# Designing a minibinder for a GNAT acetyltransferase: an exposed strand edge among arginines

Some binding sites are greasy, some are charged, and this one is both. The target is a bacterial GNAT family N-acetyltransferase, one of a large family of enzymes that move an acetyl group from acetyl-CoA onto other molecules. The site combines a strand with free backbone groups, a patch of aliphatic and aromatic side chains beside it, and several arginines around the rim. A binder has to bury grease against grease, satisfy the exposed backbone, and come to terms with all that positive charge.

All structures and binding effects described here are computed estimates, not measurements, and only experiments could confirm them.

Target sequence: MHLRPAGPDDAPALARLSGEFGYSEEVAPLRERLFALLRQADQTLWLAEEDGEVLGWMNARINHQLESPPHAEITGLVVTAQRRSQGIGAALVAQAEHWARERGLGELRVRSRLERTLAHAFYRRQGYAELKSQRCFGKAL

Starting binder sequence: SEEERERVEELADLLINNLDFAGFSPETVEAIAEEAERLIAAGLDFETILDILIEAFKDDPEAKRWIEDFKEAYIRAEKTGDYSDLKFNMN

Structure prediction before any mutation:
């Protein structure tokens, strides 16, 4: 197993993995989103792979705010549950931390849905402390 | 029944993959997997298997706590029909 940056040709593998979690498996829309992400200097997308198979991914970004210094945020972390991976989750988190440090950021945050108690336990195990709980409001435009 | 055994095997595989994802040592993961296999062969339901594993691994507090957290997520999933917390979408 090794980690590498995502490339444009990874869209089919990422779409397949999305299906494991109930998201769309359509390659063309995912490829467009992947392309847009890869052009952003303030984002990073890393894959975990073994024997040509993508086992997971991590996406992180820099949040710029008016009222406080910027911080890094893991915006997505997904790993296949269909096989053993010997610490892929921890490795992807470590890559996000390395990325944030290289950019001089002193804090890395992650948001996880309230019902995902195993995800919460995972991040505590990685040394993350709970900061706050928030409601998420949306409106279609 | 064979369907019940297969379901318990799938849930046990998910537990083992979960421990591996969490970064427990291969020795710890295999010890838990071996005990789970014995309990499945004995025909026990999955919640009973989790209870026995929690007691069997009480001398490893981190493993015990993880299995307890897994059990809580499993019970909630059984009540709601939403098993996404047992998979590895971490947001």
């Amino acid at each position: 197993m090794h980690l590498r940056p995502a490339g444009p040709d990874d869209a089919p593998a990422l779409a397949r993995l999305s299906g494991e979690f109930g998201y769309s498996e359509e390659v063309a829309p995912l490829r467009e989103r992947l392309f847009a992400l890869l052009r952003q200097a303030d984002q990073t997308l890393w894959l975990a792979e073994e024997d040509g198979e993508v086992l997971g991914w991590m996406n992180a970004r820099i949040n710029h705010q008016l009222e406080s210094p910027p911080h890094a945020e893991i915006t997505g972390l997904v790993v296949t549950a269909q096989r053993r991976s010997q610490g892929i989750g921890a490795a992807l988190v470590a890559q996000a931390e390395h990325w944030a440090r290289e950019r001089g950021l002193g804090e890395l945050r992650v948001r996880s849905r309230l019902e995902r108690t195993l995800a919460h336990a995972f991040y505590r195990r990685q040394g993350y402390a709970e900061l706050k709980s928030q409601r998420c409001f949306g409106k279609a435009l | 029944s064979e369907e019940e055994r297969e379901r318990v095997e799938e849930l046990a595989d998910l537990l083992i993959n979960n421990l591996d994802f969490a970064g427990f040592s291969p020795e710890t993961v295999e010890a838990i997997a071996e005990e789970a296999e014995r309990l499945i062969a004995a025909g026990l339901d999955f919640e009973t298997i989790l209870d026995i594993l929690i007691e069997a691994f009480k001398d490893d507090p981190e493993a015990k706590r993880w299995i307890e957290d897994f059990k809580e997520a499993y019970i909630r999933a059984e009540k709601t029909g939403d098993y996404s917390d047992l998979k590895f979408n971490m947001n």

The starting binder is a 91-residue minibinder. Its tail forms a short strand, where F88 and M90 pair backbone to backbone with the target's V79 and L77. Helix 1 contributes N17, D20 and F21, which face the target's loop from A81 to G87 and the nearby V79, G89 and F122. Helix 4 lays W66, F70 and A73 against the target's L118, while E30 and E62 form salt bridges with the target's R84 and R125. Each candidate below carries two mutations and is compared with the template, meaning the best design so far.

1. The first candidate combines F21->R on helix 1 with A73->L on helix 4. For this double variant, the predicted binding affinity declines sharply, so the template stays as it was. In the template, F21 rests on the target's V79, G89 and F122, and the small A73 sits against L118. The model finds no reliable placement for either new side chain. Arginine trades a greasy ring for a long positive charge, and leucine needs more room than alanine; either could plausibly be at fault, and the pair can't be separated.

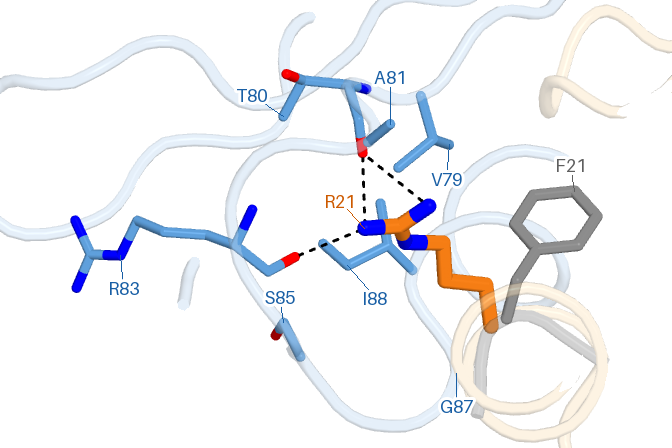
Close-up of F21->R, with the old side chain in gray, the new one in orange and target residues including V79, S85 and G89's neighbor I88 in blue. Each close-up shows one of several predicted models, with close polar atoms joined by dashes; the discussion ignores those that don't recur across predictions.

2. Next come two changes in the binder's strand, F88->W and M90->S. As a variant of the template, this pair is predicted to be a weaker binder of the target, and it is not kept. W88 swings onto the target's L118, A119 and F122, giving up the backbone pairing with V79. S90 keeps its pairing with L77 but loses M90's contacts with A119, F122 and Y123. A likely contributor is that serine is too small and polar to replace methionine on this greasy surface.

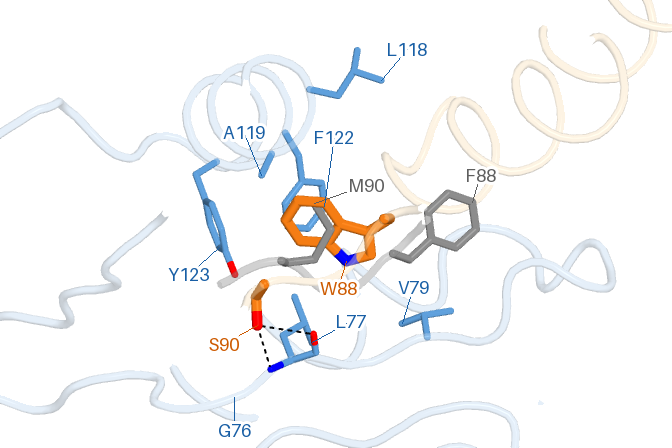
Close-up of F88->W and M90->S, with target residues including L77, V79, L118 and F122.

3. This candidate pairs F21->D on helix 1 with N89->L in the strand. In our computational screen, the combination was predicted to strengthen binding, and it becomes the new template. D21 still touches the target's V79, hydrogen-bonds to S85, and pairs through its backbone with G89 and A90. N89 had been hydrogen-bonded to the target's Y23 and R116; L89 instead packs among L77, V79, A119 and F122 and takes over the backbone pairing with V79 that F88 had held. Greasy leucine suits those greasy neighbors, which may explain part of the gain, though the share owed to D21 is unknown.

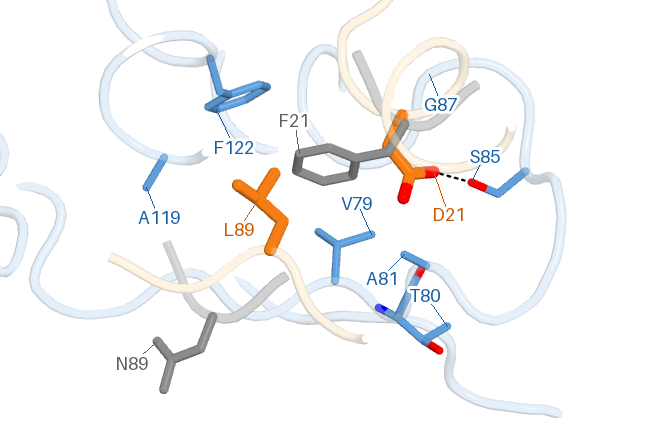
Close-up of F21->D and N89->L, with target residues including V79, S85, A119 and F122.

4. Here V29->S on helix 2 joins L89->A in the strand. For this variant, the predicted binding affinity declines sharply, and the template is unchanged. V29 only grazes the target's R84, whereas L89 sits among L77, V79, A119 and F122. Neither replacement settles into a reliable modelled position. Alanine is probably too short to fill the space leucine occupied, but the serine came along with it and can't be ruled out.

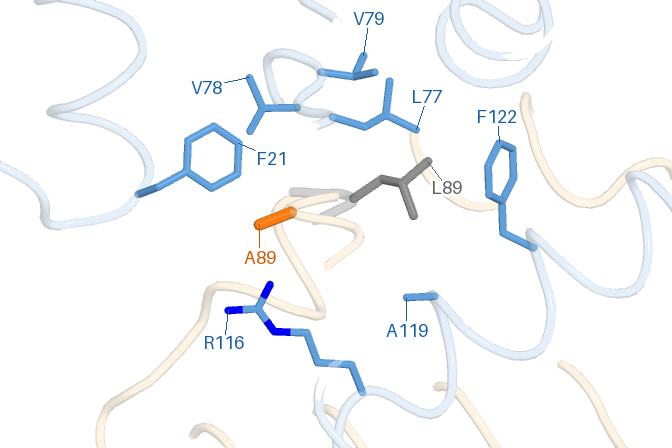
Close-up of L89->A, with target residues including L77, V79, A119 and F122.

5. Now D21->E on helix 1 is combined with F88->Q in the strand. As a variant of the template, this is predicted to be a weaker binder of the target, and it is set aside. E21 actually picks up polar contacts, hydrogen-bonding to the target's S85 and to the backbone of I88 and G89. Q88, however, leaves the target's E20, F21 and T80 for V79 alone, and the binder's L14 and N17 both lose A81. The loss of F88's aromatic ring may outweigh the new hydrogen bonds.

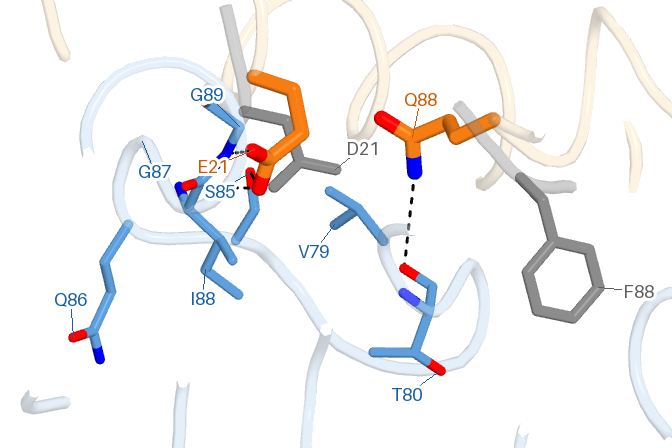
Close-up of D21->E and F88->Q, with target residues including V79, T80, S85 and I88.

6. Two phenylalanines are trimmed together: F24->L, in the loop after helix 1, and F70->L on helix 4. In our computational screen, this pair was predicted to weaken binding by a large margin, so the template stands. F24 lies against the target's R125, and L24 has no lasting contact there. L70 still reaches L118, as F70 did. An aromatic ring can stack well on arginine in a way leucine can't, which may account for some of the loss.

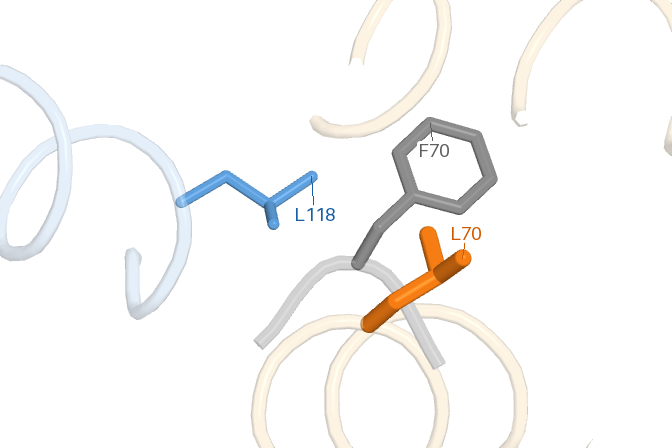
Close-up of F70->L, with the target's L118.

7. This candidate puts asparagine back at position 89, L89->N, and lengthens a neighbor in the tail, N91->Q. For this variant, the predicted binding affinity declines, and the template is retained. N89 turns to the target's F21, V78 and R116, leaving the greasy cluster of L77, V79, A119 and F122. Q91 keeps G76 but exchanges its side-chain hydrogen bonds to the backbone of L77 and R111 for one to T75. Polar asparagine is a poor match for the cluster that leucine filled, a reasonable if partial explanation.

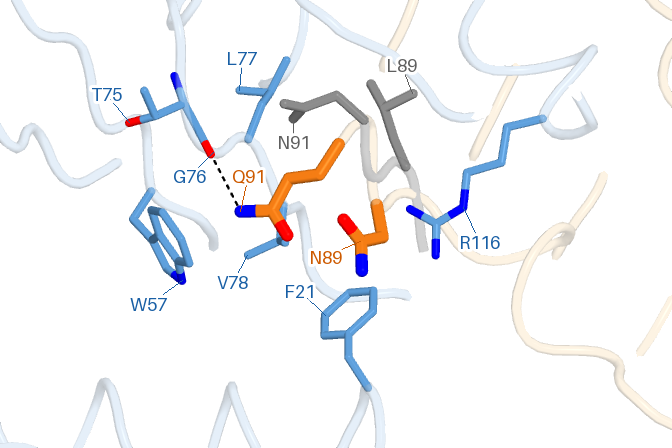
Close-up of L89->N and N91->Q, with target residues including F21, T75, G76, L77 and R116.

8. D69->N on helix 4 is tried with L86->I in the loop before the strand. As a variant of the template, this is predicted to be about as effective a binder of the target, so the template is not replaced. D69 rests on the target's A121 and forms a salt bridge with R124; N69 keeps the first contact and loses the second. I86 brushes A81 and L118 just as L86 did. That salt bridge may add little to the predicted affinity, since asparagine has no charge to replace it.

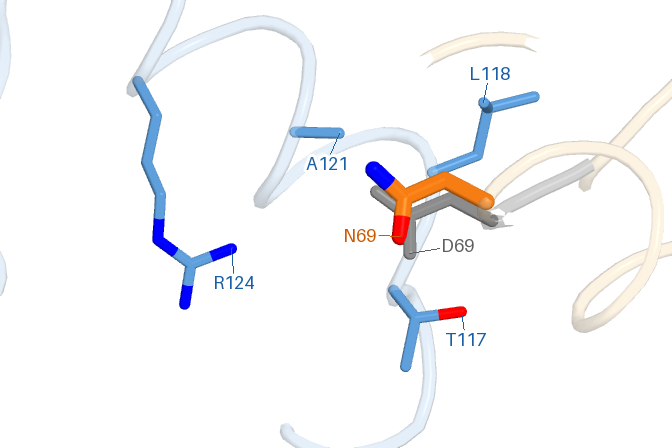
Close-up of D69->N, with the target's T117, L118, A121 and R124.

9. D20->Y on helix 1 accompanies a second appearance of L89->A. In our computational screen, the pair was predicted to weaken binding, and the template carries on. Y20 still lies along the target's R84 and Q86 and keeps its backbone pairing with G87, but the aspartate's side-chain hydrogen bonds to the backbone of S85 and Q86 are gone. A89 touches only F21 with its side chain, having left the L77, V79, A119 and F122 cluster. The small size of alanine again offers a plausible reason, with D20->Y as a possible accomplice.

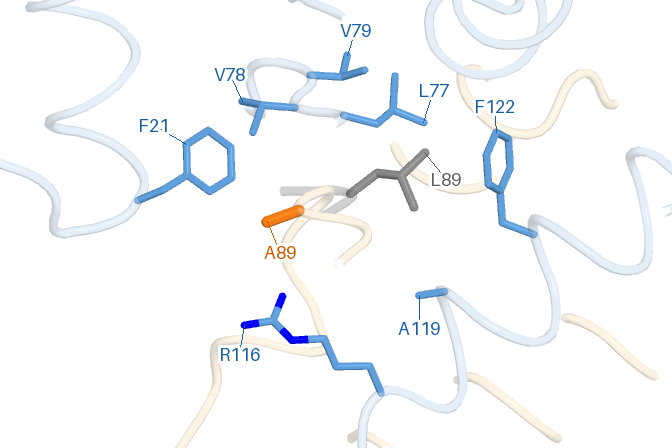
Close-up of L89->A, with target residues including F21, L77, V79 and R116.

10. N18->H on helix 1 is paired with S84->R in the loop after helix 4. For this variant, the predicted binding affinity improves, and both mutations move into the template. N18 merely brushes the target's A81 and L118, while H18 packs firmly against both. S84 has no lasting contact, and R84 of the binder just grazes the target's F21. Histidine's larger ring probably covers more of the surface than asparagine could, though the arginine may also contribute.

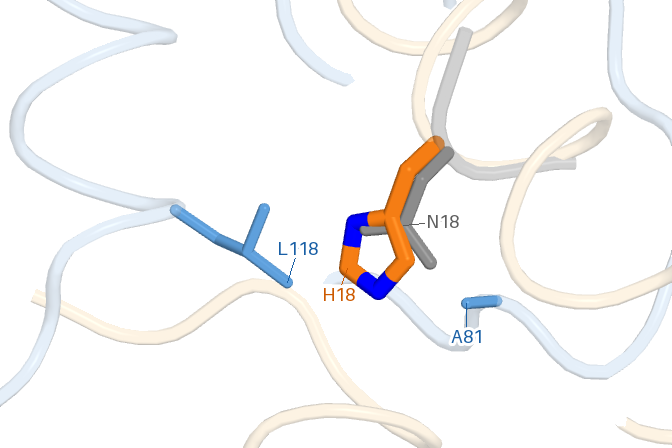
Close-up of N18->H, with the target's A81 and L118.

11. E30->D on helix 2 comes with L89->E in the strand. As a variant of the template, this is predicted to be a weaker binder of the target, and it goes no further. D30 preserves the salt bridge with the target's R84. E89 gains a salt bridge with R116 and a hydrogen bond to Y23, but abandons L77, V79, A119 and F122. Placing a charge where a greasy side chain was buried is the likelier problem, even with an arginine close enough to pair with it.

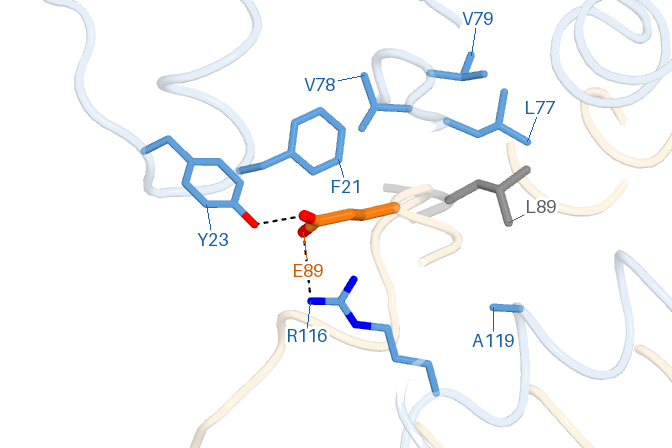
Close-up of L89->E, with target residues including Y23, L77, V79 and R116.

12. Both mutations here introduce phenylalanine: L14->F on helix 1 and W66->F on helix 4. In our computational screen, they were together predicted to strengthen binding, and both join the template. F14 keeps the target's Q82 but no longer packs on A81. F66 holds A121, gives up F122 and packs on L118. The contacts alone don't explain the gain. Phenylalanine is smaller than tryptophan yet still aromatic, so an easier fit on helix 4 is possible.

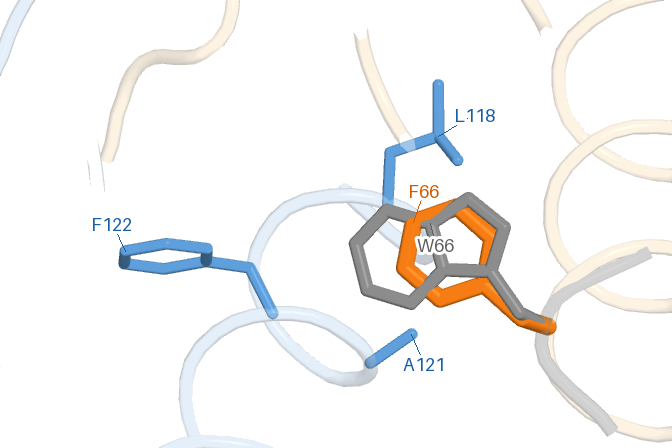
Close-up of W66->F, with the target's L118, A121 and F122.

13. I40->V on helix 2 is tested with R76->Q at the far end of helix 4. For this variant, the predicted binding affinity holds roughly steady, and the template is kept. Position 40 has no lasting contact with the target before or after. R76 packs on the target's E115 and hydrogen-bonds to its backbone, and Q76 loses both interactions. The arginine's contact at this edge may therefore be worth little in the prediction, perhaps because it is so polar and exposed to water.

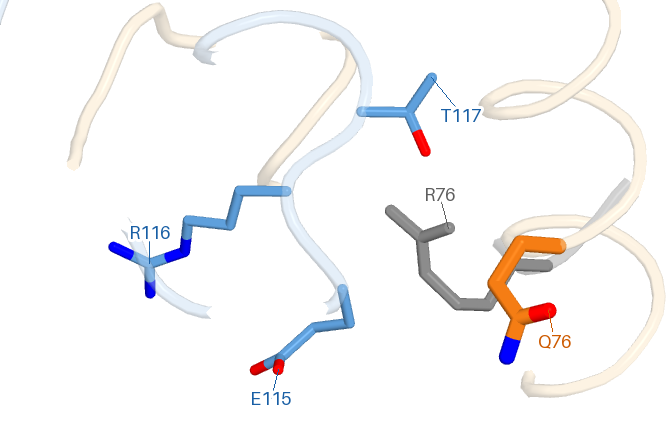
Close-up of R76->Q, with the target's E115, R116 and T117.

14. I16->V on helix 1 is combined with A33->E on helix 2. As a variant of the template, this is predicted to be an about equally effective binder of the target, so the template doesn't change. V16 grazes the target's R84 much as I16 did. E33 forms a new salt bridge with that same R84, where A33 had touched nothing. The opposite charges clearly attract, but R84 already has N17 of the binder against it, and the extra partner brings no clear predicted gain.

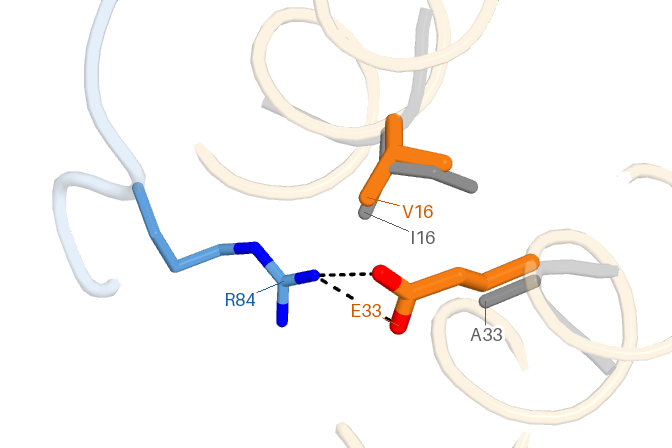
Close-up of I16->V and A33->E, with the target's R84.

15. N17->L on helix 1 goes together with F24->A in the following loop. In our computational screen, the pair was predicted to weaken binding by a large margin, and the template remains. N17 hydrogen-bonds to the backbone of the target's A81 and packs on A81 and R84. L17 packs on A81, Q82 and R83 but can't make that hydrogen bond. A24 only grazes R125, where F24 had packed. Losing a polar partner and an aromatic one together plausibly costs a good deal, but the split between them is unknown.

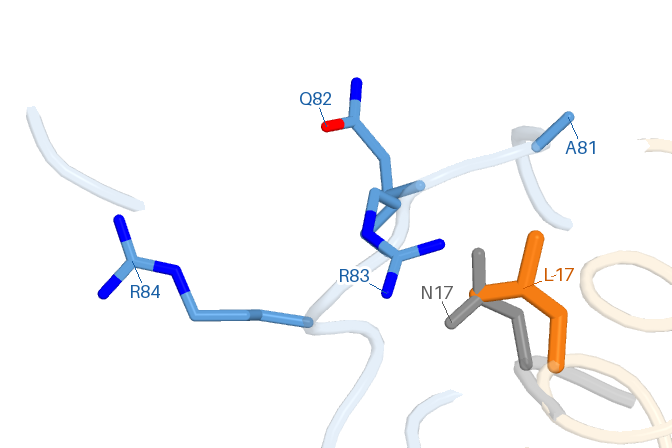
Close-up of N17->L, with the target's A81, Q82, R83 and R84.

16. F70->L on helix 4 returns, this time with L89->M in the strand. For this variant, the predicted binding affinity declines sharply, and the template is untouched. L70 again stays on the target's L118. M89 leaves L77, V79 and F122 for F21 and Y23, and its backbone pairing with V79 disappears. Methionine is greasy too, so polarity can't be the reason; its longer, more flexible chain may simply not settle where leucine does.

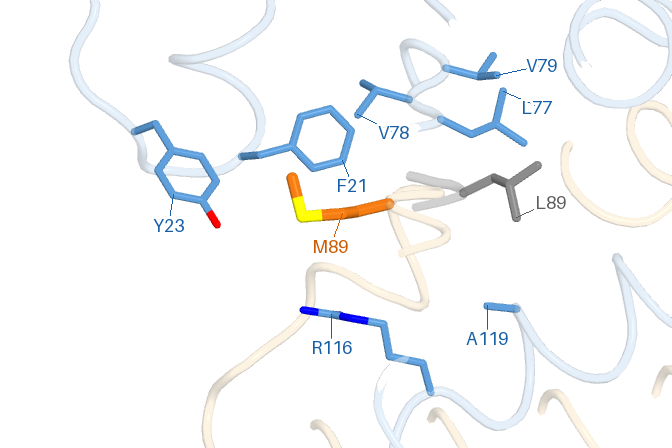
Close-up of L89->M, with target residues including F21, Y23, L77 and V79.

17. The last candidate joins D13->I on helix 1 to K87->N in the loop before the strand. As a variant of the template, it is predicted to be a weaker binder of the target, and it is not adopted. I13 grazes the target's A81 as D13 did, and N87 keeps both its backbone pairing with A81 and its packing on Q82. Farther away, D69 loses T117 and the binder's R84 loses its hydrogen bond to the backbone of the target's F21. These small shifts don't clearly explain the result.

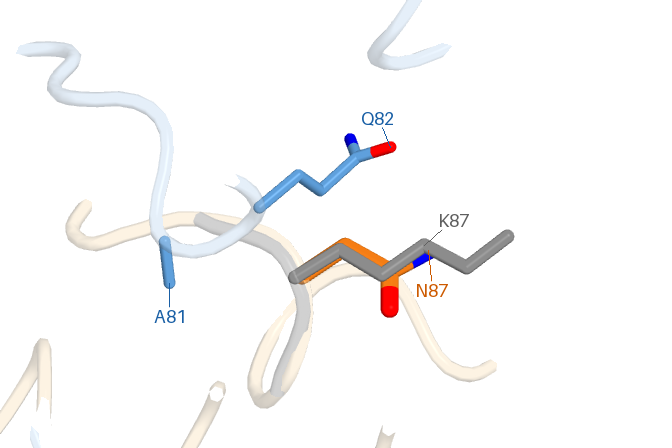
Close-up of K87->N, with the target's A81 and Q82.

The best design overall is therefore the template that emerged from the twelfth candidate. It carries F21->D, N89->L, N18->H, S84->R, L14->F and W66->F, and its predicted improvement over the starting binder is large.

Final binder sequence: SEEERERVEELADFLINHLDDAGFSPETVEAIAEEAERLIAAGLDFETILDILIEAFKDDPEAKRFIEDFKEAYIRAEKTGDYRDLKFLMN

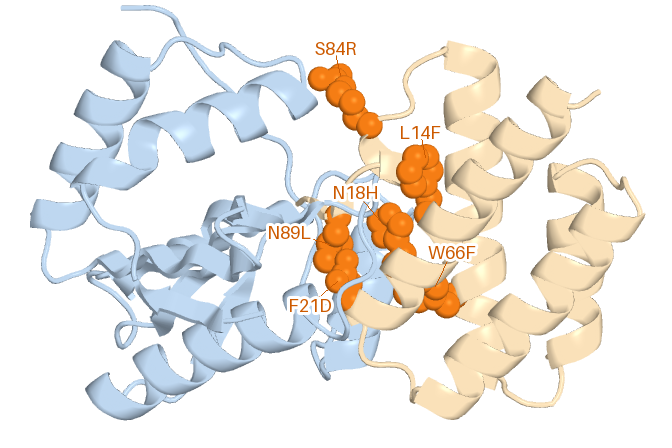
The whole final complex, with the target in pale blue, the binder in pale orange and the side chains that differ from the start as orange spheres.

What does this target want from a binder? Every candidate changed two residues at once, so these lessons are what the predictions favor, not proof about single positions.

The clearest signal is at position 89 of the binder's strand. The predictions favor leucine there, among the target's L77, V79 and F122. Alanine, asparagine, glutamate and methionine all appeared in weaker candidates, which argues for a side chain that is greasy and also the right size and shape. Its neighbors F88 and M90 are best left alone, since the candidates that replaced them also fared worse.

Aromatic side chains look valuable at 24, against the target's R125, and at 70, against L118. Both positions lost their ring only in candidates with large predicted losses. Phenylalanine at 66 and 14 and histidine at 18 came in with predicted gains, though each had a partner mutation.

Along the target's loop from A81 to G87, polar residues on helix 1 seem to suit the exposed backbone. N17 and D20 are worth keeping, and aspartate at 21 is favored over the phenylalanine, arginine and glutamate also seen there, with the same caution about paired changes.

Not every charged contact earns its place. Losing the salt bridge from D69 or the contacts of R76, or adding a salt bridge from position 33, left predicted binding about the same. The predictions favor settling the greasy cluster and the backbone partners first, and avoiding charged, polar or undersized side chains at 89. Extra salt bridges to the rim arginines can come later.